# Substitutions in an antibody Fv against a putative pterin-4-alpha-carbinolamine dehydratase

The starting design was an antibody Fv whose heavy chain (HC) and light chain (LC) sat across loops and helical segments of a putative pterin-4-alpha-carbinolamine dehydratase. None of these binders was made or assayed; structures and outcomes alike were computed.

Target sequence: MADLASRECVPCRGGVPPLTGEEIGKLLPQLKGWEVVDEHHLKKTLKFSNFRESQNFVNRVGDLAEEQRHHPEICFGWGVAEITIWTHKIDGLTESDFVLAAKIDRLSEA

Starting design: VH: QVQLVQSGAEVKKPGASVKVSCKAFGYTFTKPHIHWVRQAPGQGLEWVGWIVIRNGDPNYAQKFQGRVTMTRDTSISTAYMELSRLRSDDTAVYYCARNPDGSLELDIWGQGTMVTVSS VL: DIQMTQSPSSVSASVGDRVTIACRASESIGSRLNWYQQRPGKAPQLLIYAASKLHSGVPSRFSGSGSGTDFTLTINSLQPEDFATYYCQQTKKWPLTFGGGTKLEIK

This is the structural model for those sequences.
């Protein structure tokens, strides 16, 4: 089975229903350190040594988001980044949100 | 009490439009979503579409694409469905129903609005 | 579109009986299946969601089972208020689609 990070984000134009809580529960264990909030969005906080390191990581996430055509919301500052992912068109979670989260996990490991 | 209250019955001629309202009470209107489902006399249920209340984005069944418009006014906690170019087979009770979270169960239904299309 | 087929289309039963209603999807929908009850002249009411989860306030005599393409709603020890029409609904793909309904009548 190809893992989530190996898949491509499918453009989400409202063409699929939101994931159910059961489906979310099957996908979440494949991620590292992500929280599901209200069955609505994925959230992860990452720590860094300084502002430059958090900024560099955020820029790498941005490049990935452009490549995948699926974009998180990002807040960062000195030594910290918070990344939030959901599918705006359906106001909830789709598989593509989990795919993006898994790819972001790979960036952290590199 | 959590409830959805719909506008009253409508009688229309073929080619006209109808706009049905659905007013929400007893919950935070913007968090759940609203679906529209119709039922022709003596028939089963047919999904028309839904609207994300927070941002106003609708999704319609292909059968209704180009004829239906779903909107909402968050200031008065009201959702609307407008169906245009009516024909006799649009005669049905139209329900609004609440989808309370990121799943798609319809936990609260309006009382229904009968729309009759006859020449 | 995913077609939902309910059987039987009607069933006659007595108070106290056990009734099983079937719903089949034209393709796998996992557990994305809801059940609704509709009494004559009334709006539908949610009974079961996610194939087997009982909605708040629904009596425990109702239960749902199945996954994939074949699903059942079971009503144990029928009560007078259970005589109604029952609909299944898939939530796997747009458009959301309902079964044709099963009318449960008093014998």
């Amino acid at each position: 089975m190809a893992d989530l990070a190996s898949r491509e984000c499918v453009p989400c134009r409202g063409g699929v229903p939101p994931l159910t809580g059961e489906e979310i529960g099957k996908l979440l264990p494949q991620l590292k350190g992500w929280e599901v909030v209200d069955e609505h969005h994925l959230k992860k906080t990452l720590k860094f040594s300084n502002f430059r390191e958090s900024q560099n990581f955020v820029n790498r996430v941005g490049d990935l988001a452009e490549e995948q055509r699926h974009h998180p919301e990002i807040c960062f500052g000195w030594g910290v980044a918070e990344i939030t992912i959901w599918t705006h068109k359906i106001d909830g979670l789709t598989e593509s949100d989990f795919v993006l989260a898994a790819k972001i996990d790979r960036l952290s490991e590199a | 009490q959590v409830q959805l209250v719909q506008s009253g019955a409508e009688v229309k001629k073929p080619g006209a439009s109808v706009k049905v309202s659905c007013k929400a009470f007893g919950y935070t209107f913007t968090k759940p979503h609203i679906h529209w489902v119709r039922q022709a006399p003596g028939q089963g249920l047919e999904w028309v579409g839904w609207i994300v209340i927070r941002n106003g984005d609708p999704n319609y069944a292909q059968k209704f694409q180009g004829r239906v418009t779903m909107t909402r006014d968050t200031s008065i906690s009201t959702a609307y469905m407008e169906l245009s170019r009516l024909r006799s087979d649009d005669t049905a009770v139209y329900y609004c129903a609440r989808n309370p979270d990121g799943s798609l169960e319809l936990d609260i239904w309006g009382q229904g609005t009968m729309v009759t299309v006859s020449s | 579109d995913i077609q939902m087929t309910q059987s039987p289309s009607s069933v006659s039963a007595s108070v106290g009986d056990r009734v099983t209603i079937a719903c089949r999807a034209s393709e796998s929908i996992g557990s994305r299946l809801n059940w609704y009850q509709q009494r004559p002249g009334k709006a539908p009411q949610l009974l079961i969601y996610a194939a087997s989860k009982l909605h708040s306030g629904v009596p425990s005599r109702f239960s749902g089972s199945g996954s994939g393409t074949d699903f059942t709603l079971t009503i144990n020890s029928l009560q007078p208020e259970d005589f109604a029409t029952y609909y299944c609904q898939q939530t796997k793909k747009w458009p959301l689609t309902f079964g044709g309904g099963t009318k449960l009548e008093i014998k």

Numbering runs sequentially along each chain and follows no antibody scheme.

HC His33, Trp50, Val52 and Arg54 gathered around target Ile90 and Asp91, while HC Asn55 and Pro58 hydrogen-bonded to target His88 and Lys89. HC Leu104 and LC Trp94 covered the target loop from Gly15 to Pro18. LC Arg32 reached target Glu23, and HC Asp101 lay near target Glu39.

## Trial 1: LC p.Arg32Asn

The LC p.Arg32Asn mutant was predicted to be affinity-reducing. In CDR-L1, arginine had hydrogen-bonded to the backbone of target Pro18, rested against target Thr20 and Glu23, and formed a salt bridge with the latter. Asparagine could not be placed reliably. Being short and neutral, it probably could not span these partners.

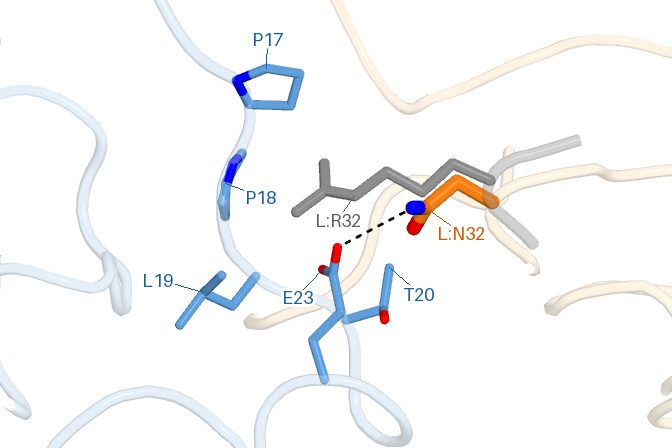
LC p.Arg32Asn near target Pro18, Thr20 and Glu23, with the old side chain gray, the new one orange and target residues blue. In every panel, a dashed line is a polar contact in that particular model; some don't hold up in repeat predictions, and the text doesn't count them.

## Trial 2: LC p.Trp94Gln

With LC p.Trp94Gln, predicted affinity fell sharply. The CDR-L3 tryptophan had lain against target Gly15, Val16 and Pro17, whereas glutamine found no well-defined position. This stretch has no polar side chains, so an amide may have been poorly compensated for leaving water.

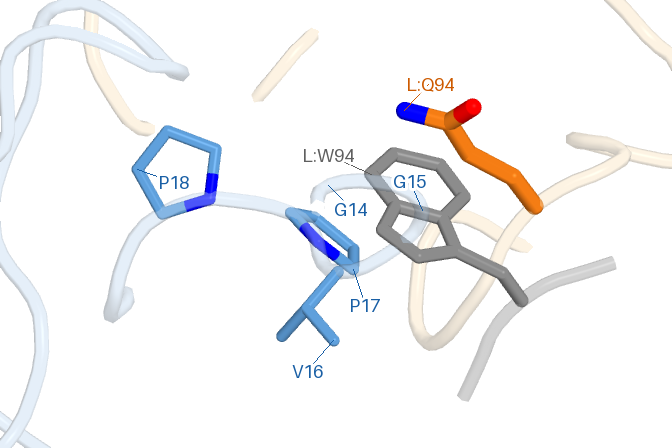
LC p.Trp94Gln beside the target loop from Gly14 to Pro18.

## Trial 3: LC p.Ser31Arg

As a variant of the parent, still the starting design, LC p.Ser31Arg was modelled as a roughly equal binder. Serine in CDR-L1 only grazed target Glu22, and arginine formed a salt bridge with it. The cost of desolvating the charges and ordering a long side chain may have cancelled the attraction. Serine stayed.

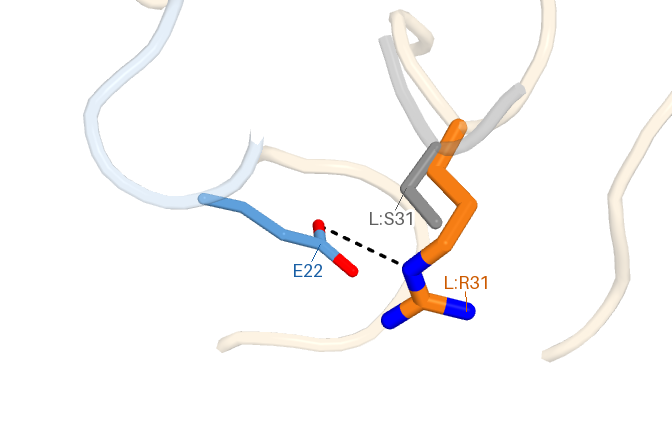
LC p.Ser31Arg beside target Glu22.

## Trial 4: HC p.Asp101Arg

With HC p.Asp101Arg, the binder was expected to bind more tightly. Aspartate in CDR-H3 had held a negative charge close to target Glu39. Arginine made only glancing contact with that residue, so the gain probably came from exchanging repulsion for attraction, which can act without close packing. This variant became the parent.

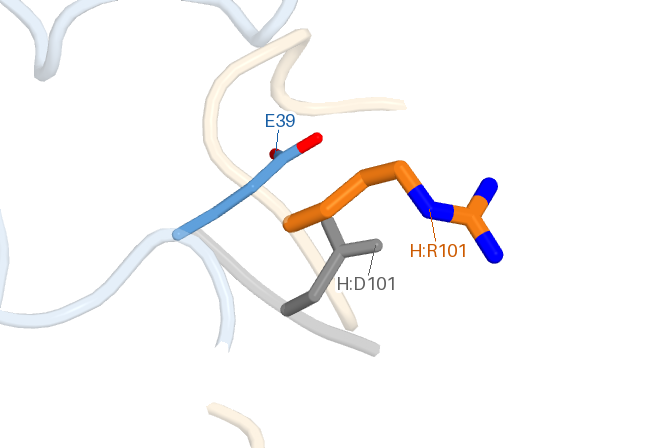
HC p.Asp101Arg beside target Glu39.

## Trial 5: HC p.Leu104Trp

The prediction classed HC p.Leu104Trp as affinity-reducing. Leucine in CDR-H3 had fitted against target Pro17 and Pro18, but the placement of tryptophan was uncertain. Aromatic rings often pair well with proline, yet this one may have been too bulky for the space.

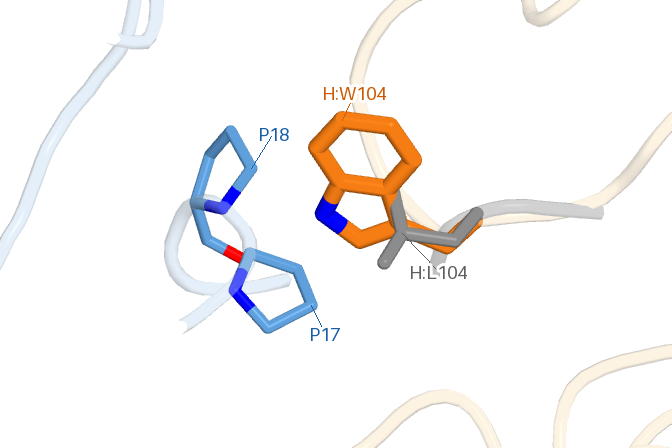
HC p.Leu104Trp beside target Pro17 and Pro18.

## Trial 6: HC p.His33Tyr

With HC p.His33Tyr, computed affinity rose. Histidine in CDR-H1 had leaned on target Asp91; tyrosine met target Pro18 and hydrogen-bonded to the backbone of target Ile90 and Asp91. HC Trp50 also gained contact with target Pro18, and HC Asn55 bonded to the backbone of target Lys89. A ring tipped with a hydroxyl apparently tied the two target segments together. The substitution was carried forward.

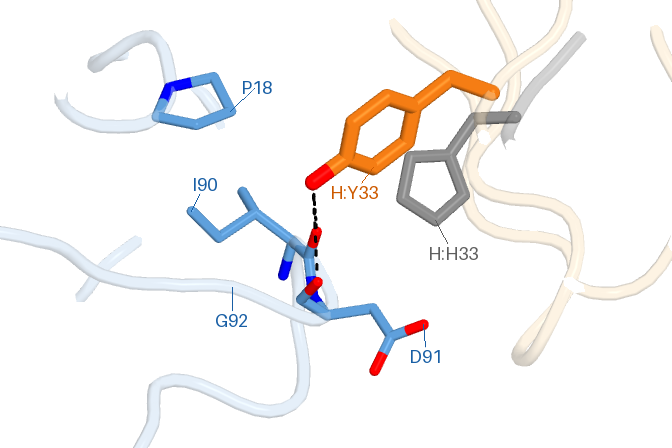
HC p.His33Tyr among target Pro18, Ile90 and Asp91.

## Trial 7: HC p.Tyr33Pro

Relative to the new parent, HC p.Tyr33Pro was a weaker predicted binder. Proline merely brushed target Asp91, giving up tyrosine's packing and hydrogen bonds. HC Trp50 lost target Pro18, and HC Asn55 and Asp57 lost their bonds to target Lys89, suggesting that this position also supported neighbouring CDR-H2.

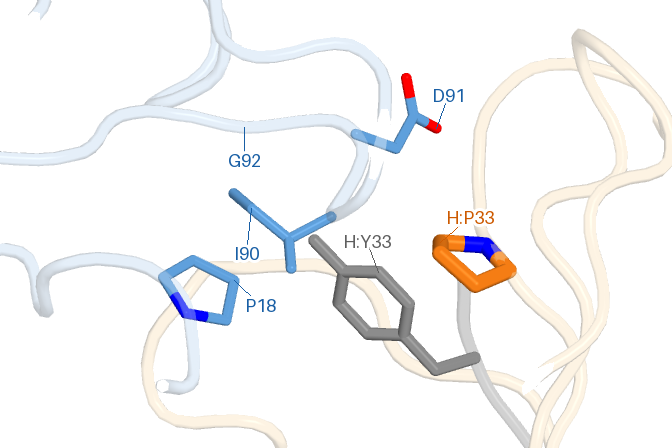
HC p.Tyr33Pro among target Pro18, Ile90 and Asp91.

## Trial 8: LC p.Ser31Arg

With LC p.Ser31Arg, now on the updated parent, the binder was expected to bind about as tightly. A salt bridge again replaced the faint contact with target Glu22, while HC Asn59 lost a hydrogen bond to the backbone of target Gly14. An added contact need not bring a net gain, and the substitution was not kept.

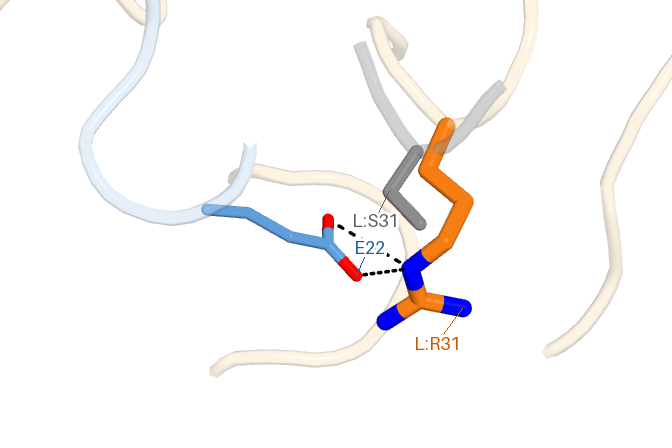
LC p.Ser31Arg next to target Glu22.

## Trial 9: HC p.Tyr33Met

The HC p.Tyr33Met mutant was predicted to be strongly affinity-reducing. Methionine rested on target Asp91 but reproduced neither tyrosine's backbone bonds nor its contact with target Pro18. The bonds from HC Asn55 and Asp57 to target Lys89 also disappeared. A flexible chain without a hydrogen-bond donor seemed a poor replacement, although the contacts did not explain why it fared worse than proline.

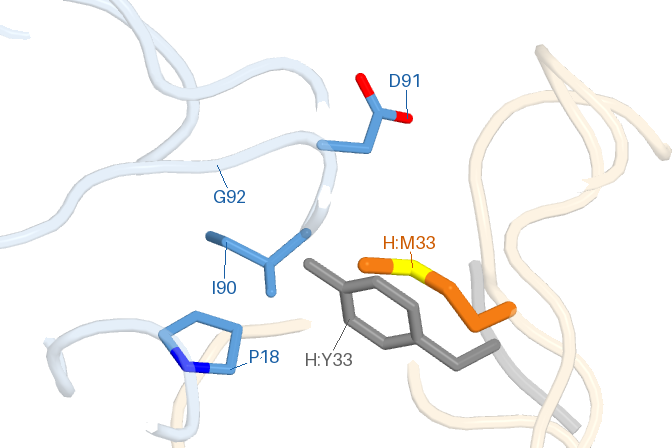
HC p.Tyr33Met among target Pro18, Ile90 and Asp91.

## Trial 10: HC p.Tyr33Phe

With HC p.Tyr33Phe, modelled affinity fell. Phenylalanine is tyrosine without the hydroxyl, so this comparison isolated that group. The ring settled against target Asp91 without the backbone bonds or the contact with target Pro18, and the same links to target Lys89 were lost. The hydroxyl therefore appeared to help position the ring as well as bond to the target.

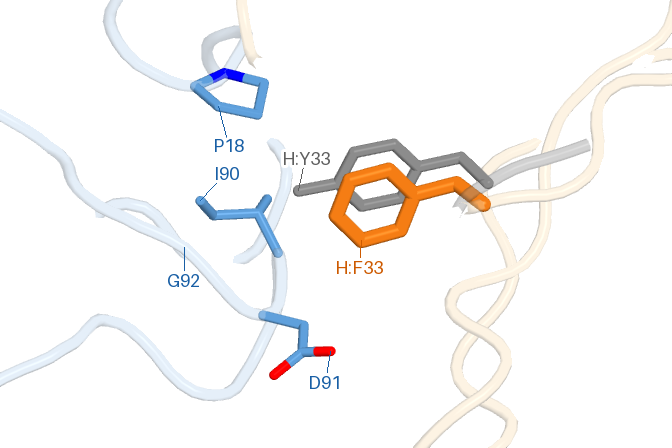
HC p.Tyr33Phe among target Pro18, Ile90 and Asp91.

## Trial 11: LC p.Ser31Gln

As a variant of the parent, LC p.Ser31Gln was predicted to be about equally effective. Like serine, glutamine scarcely reached target Glu22. LC Lys53 gained packing and a salt bridge with that glutamate, while HC Leu104 lost contact with target Pro17. These shifts may have offset each other, and the parent was retained.

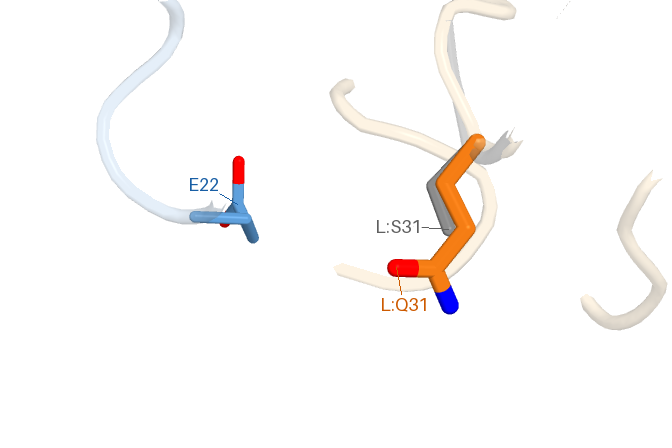
LC p.Ser31Gln beside target Glu22.

## Trial 12: HC p.Asp57Asn

With HC p.Asp57Asn, binding was expected to be about as tight as before. This CDR-H2 position exchanged a salt bridge with target Lys89 for a hydrogen bond to its backbone. One polar contact apparently stood in for the other, and aspartate remained.

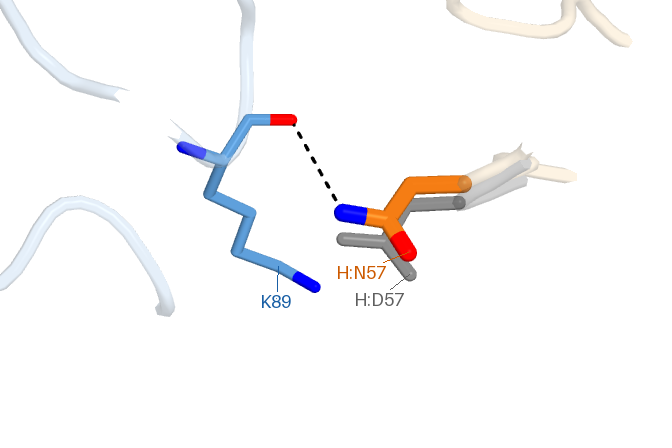
HC p.Asp57Asn beside target Lys89.

## Trial 13: HC p.Asn55Asp

The computed classification of HC p.Asn55Asp was strongly affinity-reducing. Asparagine in CDR-H2 had hydrogen-bonded to the backbone of target His88 and Lys89, whereas aspartate had no dependable placement. The two are similar in shape, but aspartate cannot donate a hydrogen bond, and its charge would probably be unwelcome beside backbone carbonyls.

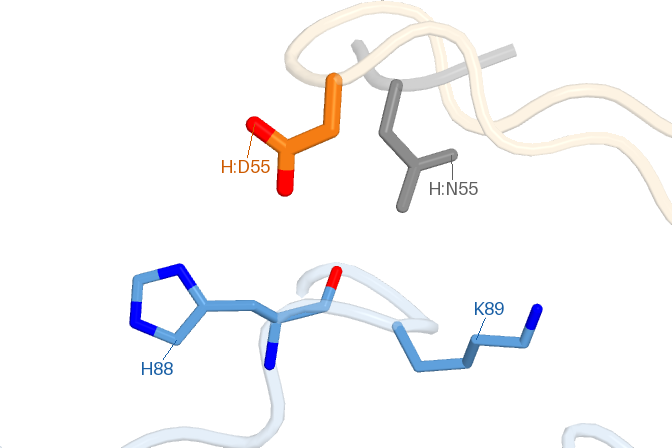
HC p.Asn55Asp beside target His88 and Lys89.

## Trial 14: LC p.Trp94Leu

With LC p.Trp94Leu, predicted affinity rose. In this parent, tryptophan bonded to the backbone of target Gly14 and covered target Gly15 and Pro17; leucine kept only the Gly15 contact. Elsewhere, HC Tyr33 gained packing against target Ile90, as did LC Arg32 against target Pro17. HC Tyr33 lost its bond to target Asp91, HC Asn59 its bond to target Gly14, and HC Trp50 its contact with target Pro18.

This mixed exchange gave no simple explanation. Read alongside glutamine, it suggested that the site preferred a nonpolar side chain, and that a smaller one let the interface resettle. Leucine joined the parent.

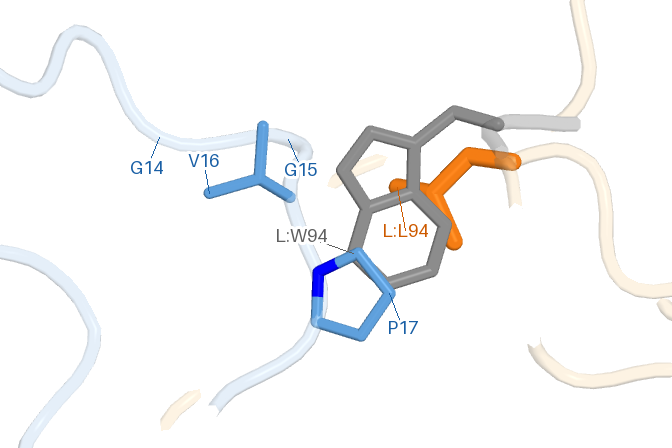
LC p.Trp94Leu beside the target loop from Gly14 to Pro17.

## Trial 15: HC p.Pro58Ala

As a variant of that parent, HC p.Pro58Ala was modelled as a stronger binder. By now the proline had no lasting contact with the target, and alanine had none either. However, HC Trp50 and Asn59 gained packing against target Gly15, while LC Arg32 lost target Pro17. Releasing proline's backbone constraint may have let CDR-H2 adjust. Alanine was carried forward.

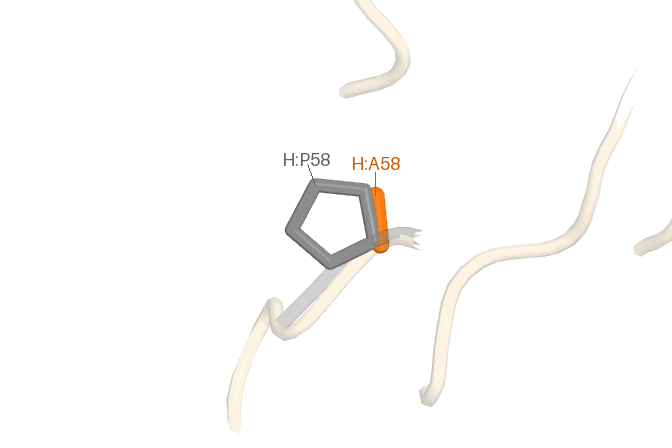
HC p.Pro58Ala, with no target residue near enough to be drawn.

## Trial 16: HC p.Arg101Gln

With HC p.Arg101Gln, the binder was expected to bind less tightly. Both side chains only skimmed target Glu39, and HC Trp50 lost its contact with target Gly15. Since arginine outranked both aspartate and neutral glutamine, positive charge itself probably helped here.

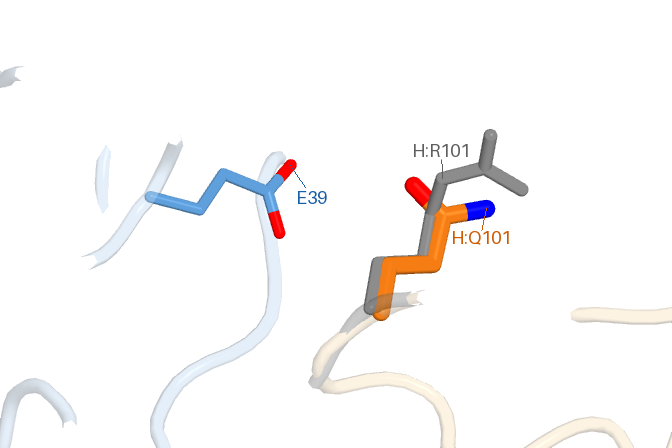
HC p.Arg101Gln beside target Glu39.

## The final design

The best design combined HC p.His33Tyr, p.Pro58Ala and p.Asp101Arg with LC p.Trp94Leu. It ranked far above the start in the predictions, and its interface was modelled with moderate confidence.

Final design: VH: QVQLVQSGAEVKKPGASVKVSCKAFGYTFTKPYIHWVRQAPGQGLEWVGWIVIRNGDANYAQKFQGRVTMTRDTSISTAYMELSRLRSDDTAVYYCARNPRGSLELDIWGQGTMVTVSS VL: DIQMTQSPSSVSASVGDRVTIACRASESIGSRLNWYQQRPGKAPQLLIYAASKLHSGVPSRFSGSGSGTDFTLTINSLQPEDFATYYCQQTKKLPLTFGGGTKLEIK

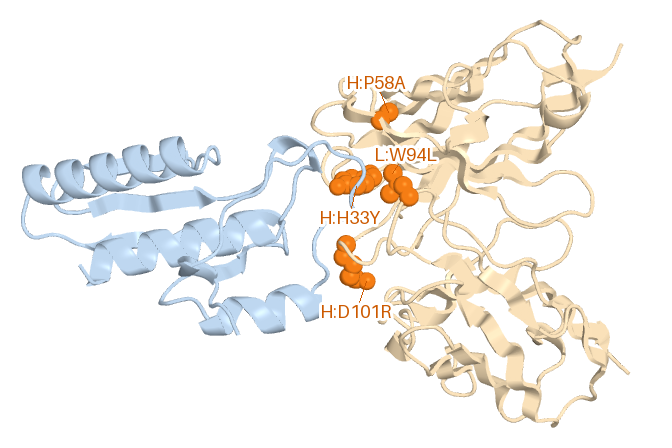
The whole final complex, with the target pale blue, the binder pale orange and side chains that differ from the start as orange spheres.

## What this target wants from a binder

The predictions favored hydrogen bonds to the target backbone from His88 to Ile90, supplied by HC Tyr33 and Asn55. They also favored positive charges facing the target's acidic residues: LC Arg32 at target Glu23 and HC Arg101 near target Glu39. HC Lys31 and Arg54 formed further salt bridges with target Asp38 and Asp91, although neither was varied.

Along the target loop from Gly15 to Pro18, the models preferred medium-sized nonpolar side chains, with leucine at both LC 94 and HC 104 alongside the unchanged HC Trp50. Alanine was preferred to proline at HC 58, probably indirectly. LC 31 tolerated serine, arginine or glutamine, and HC 57 either aspartate or asparagine.

The predictions argued against aspartate at HC 55 or HC 101, glutamine at LC 94 or HC 101, tryptophan at HC 104, asparagine at LC 32, and every replacement tried for HC Tyr33.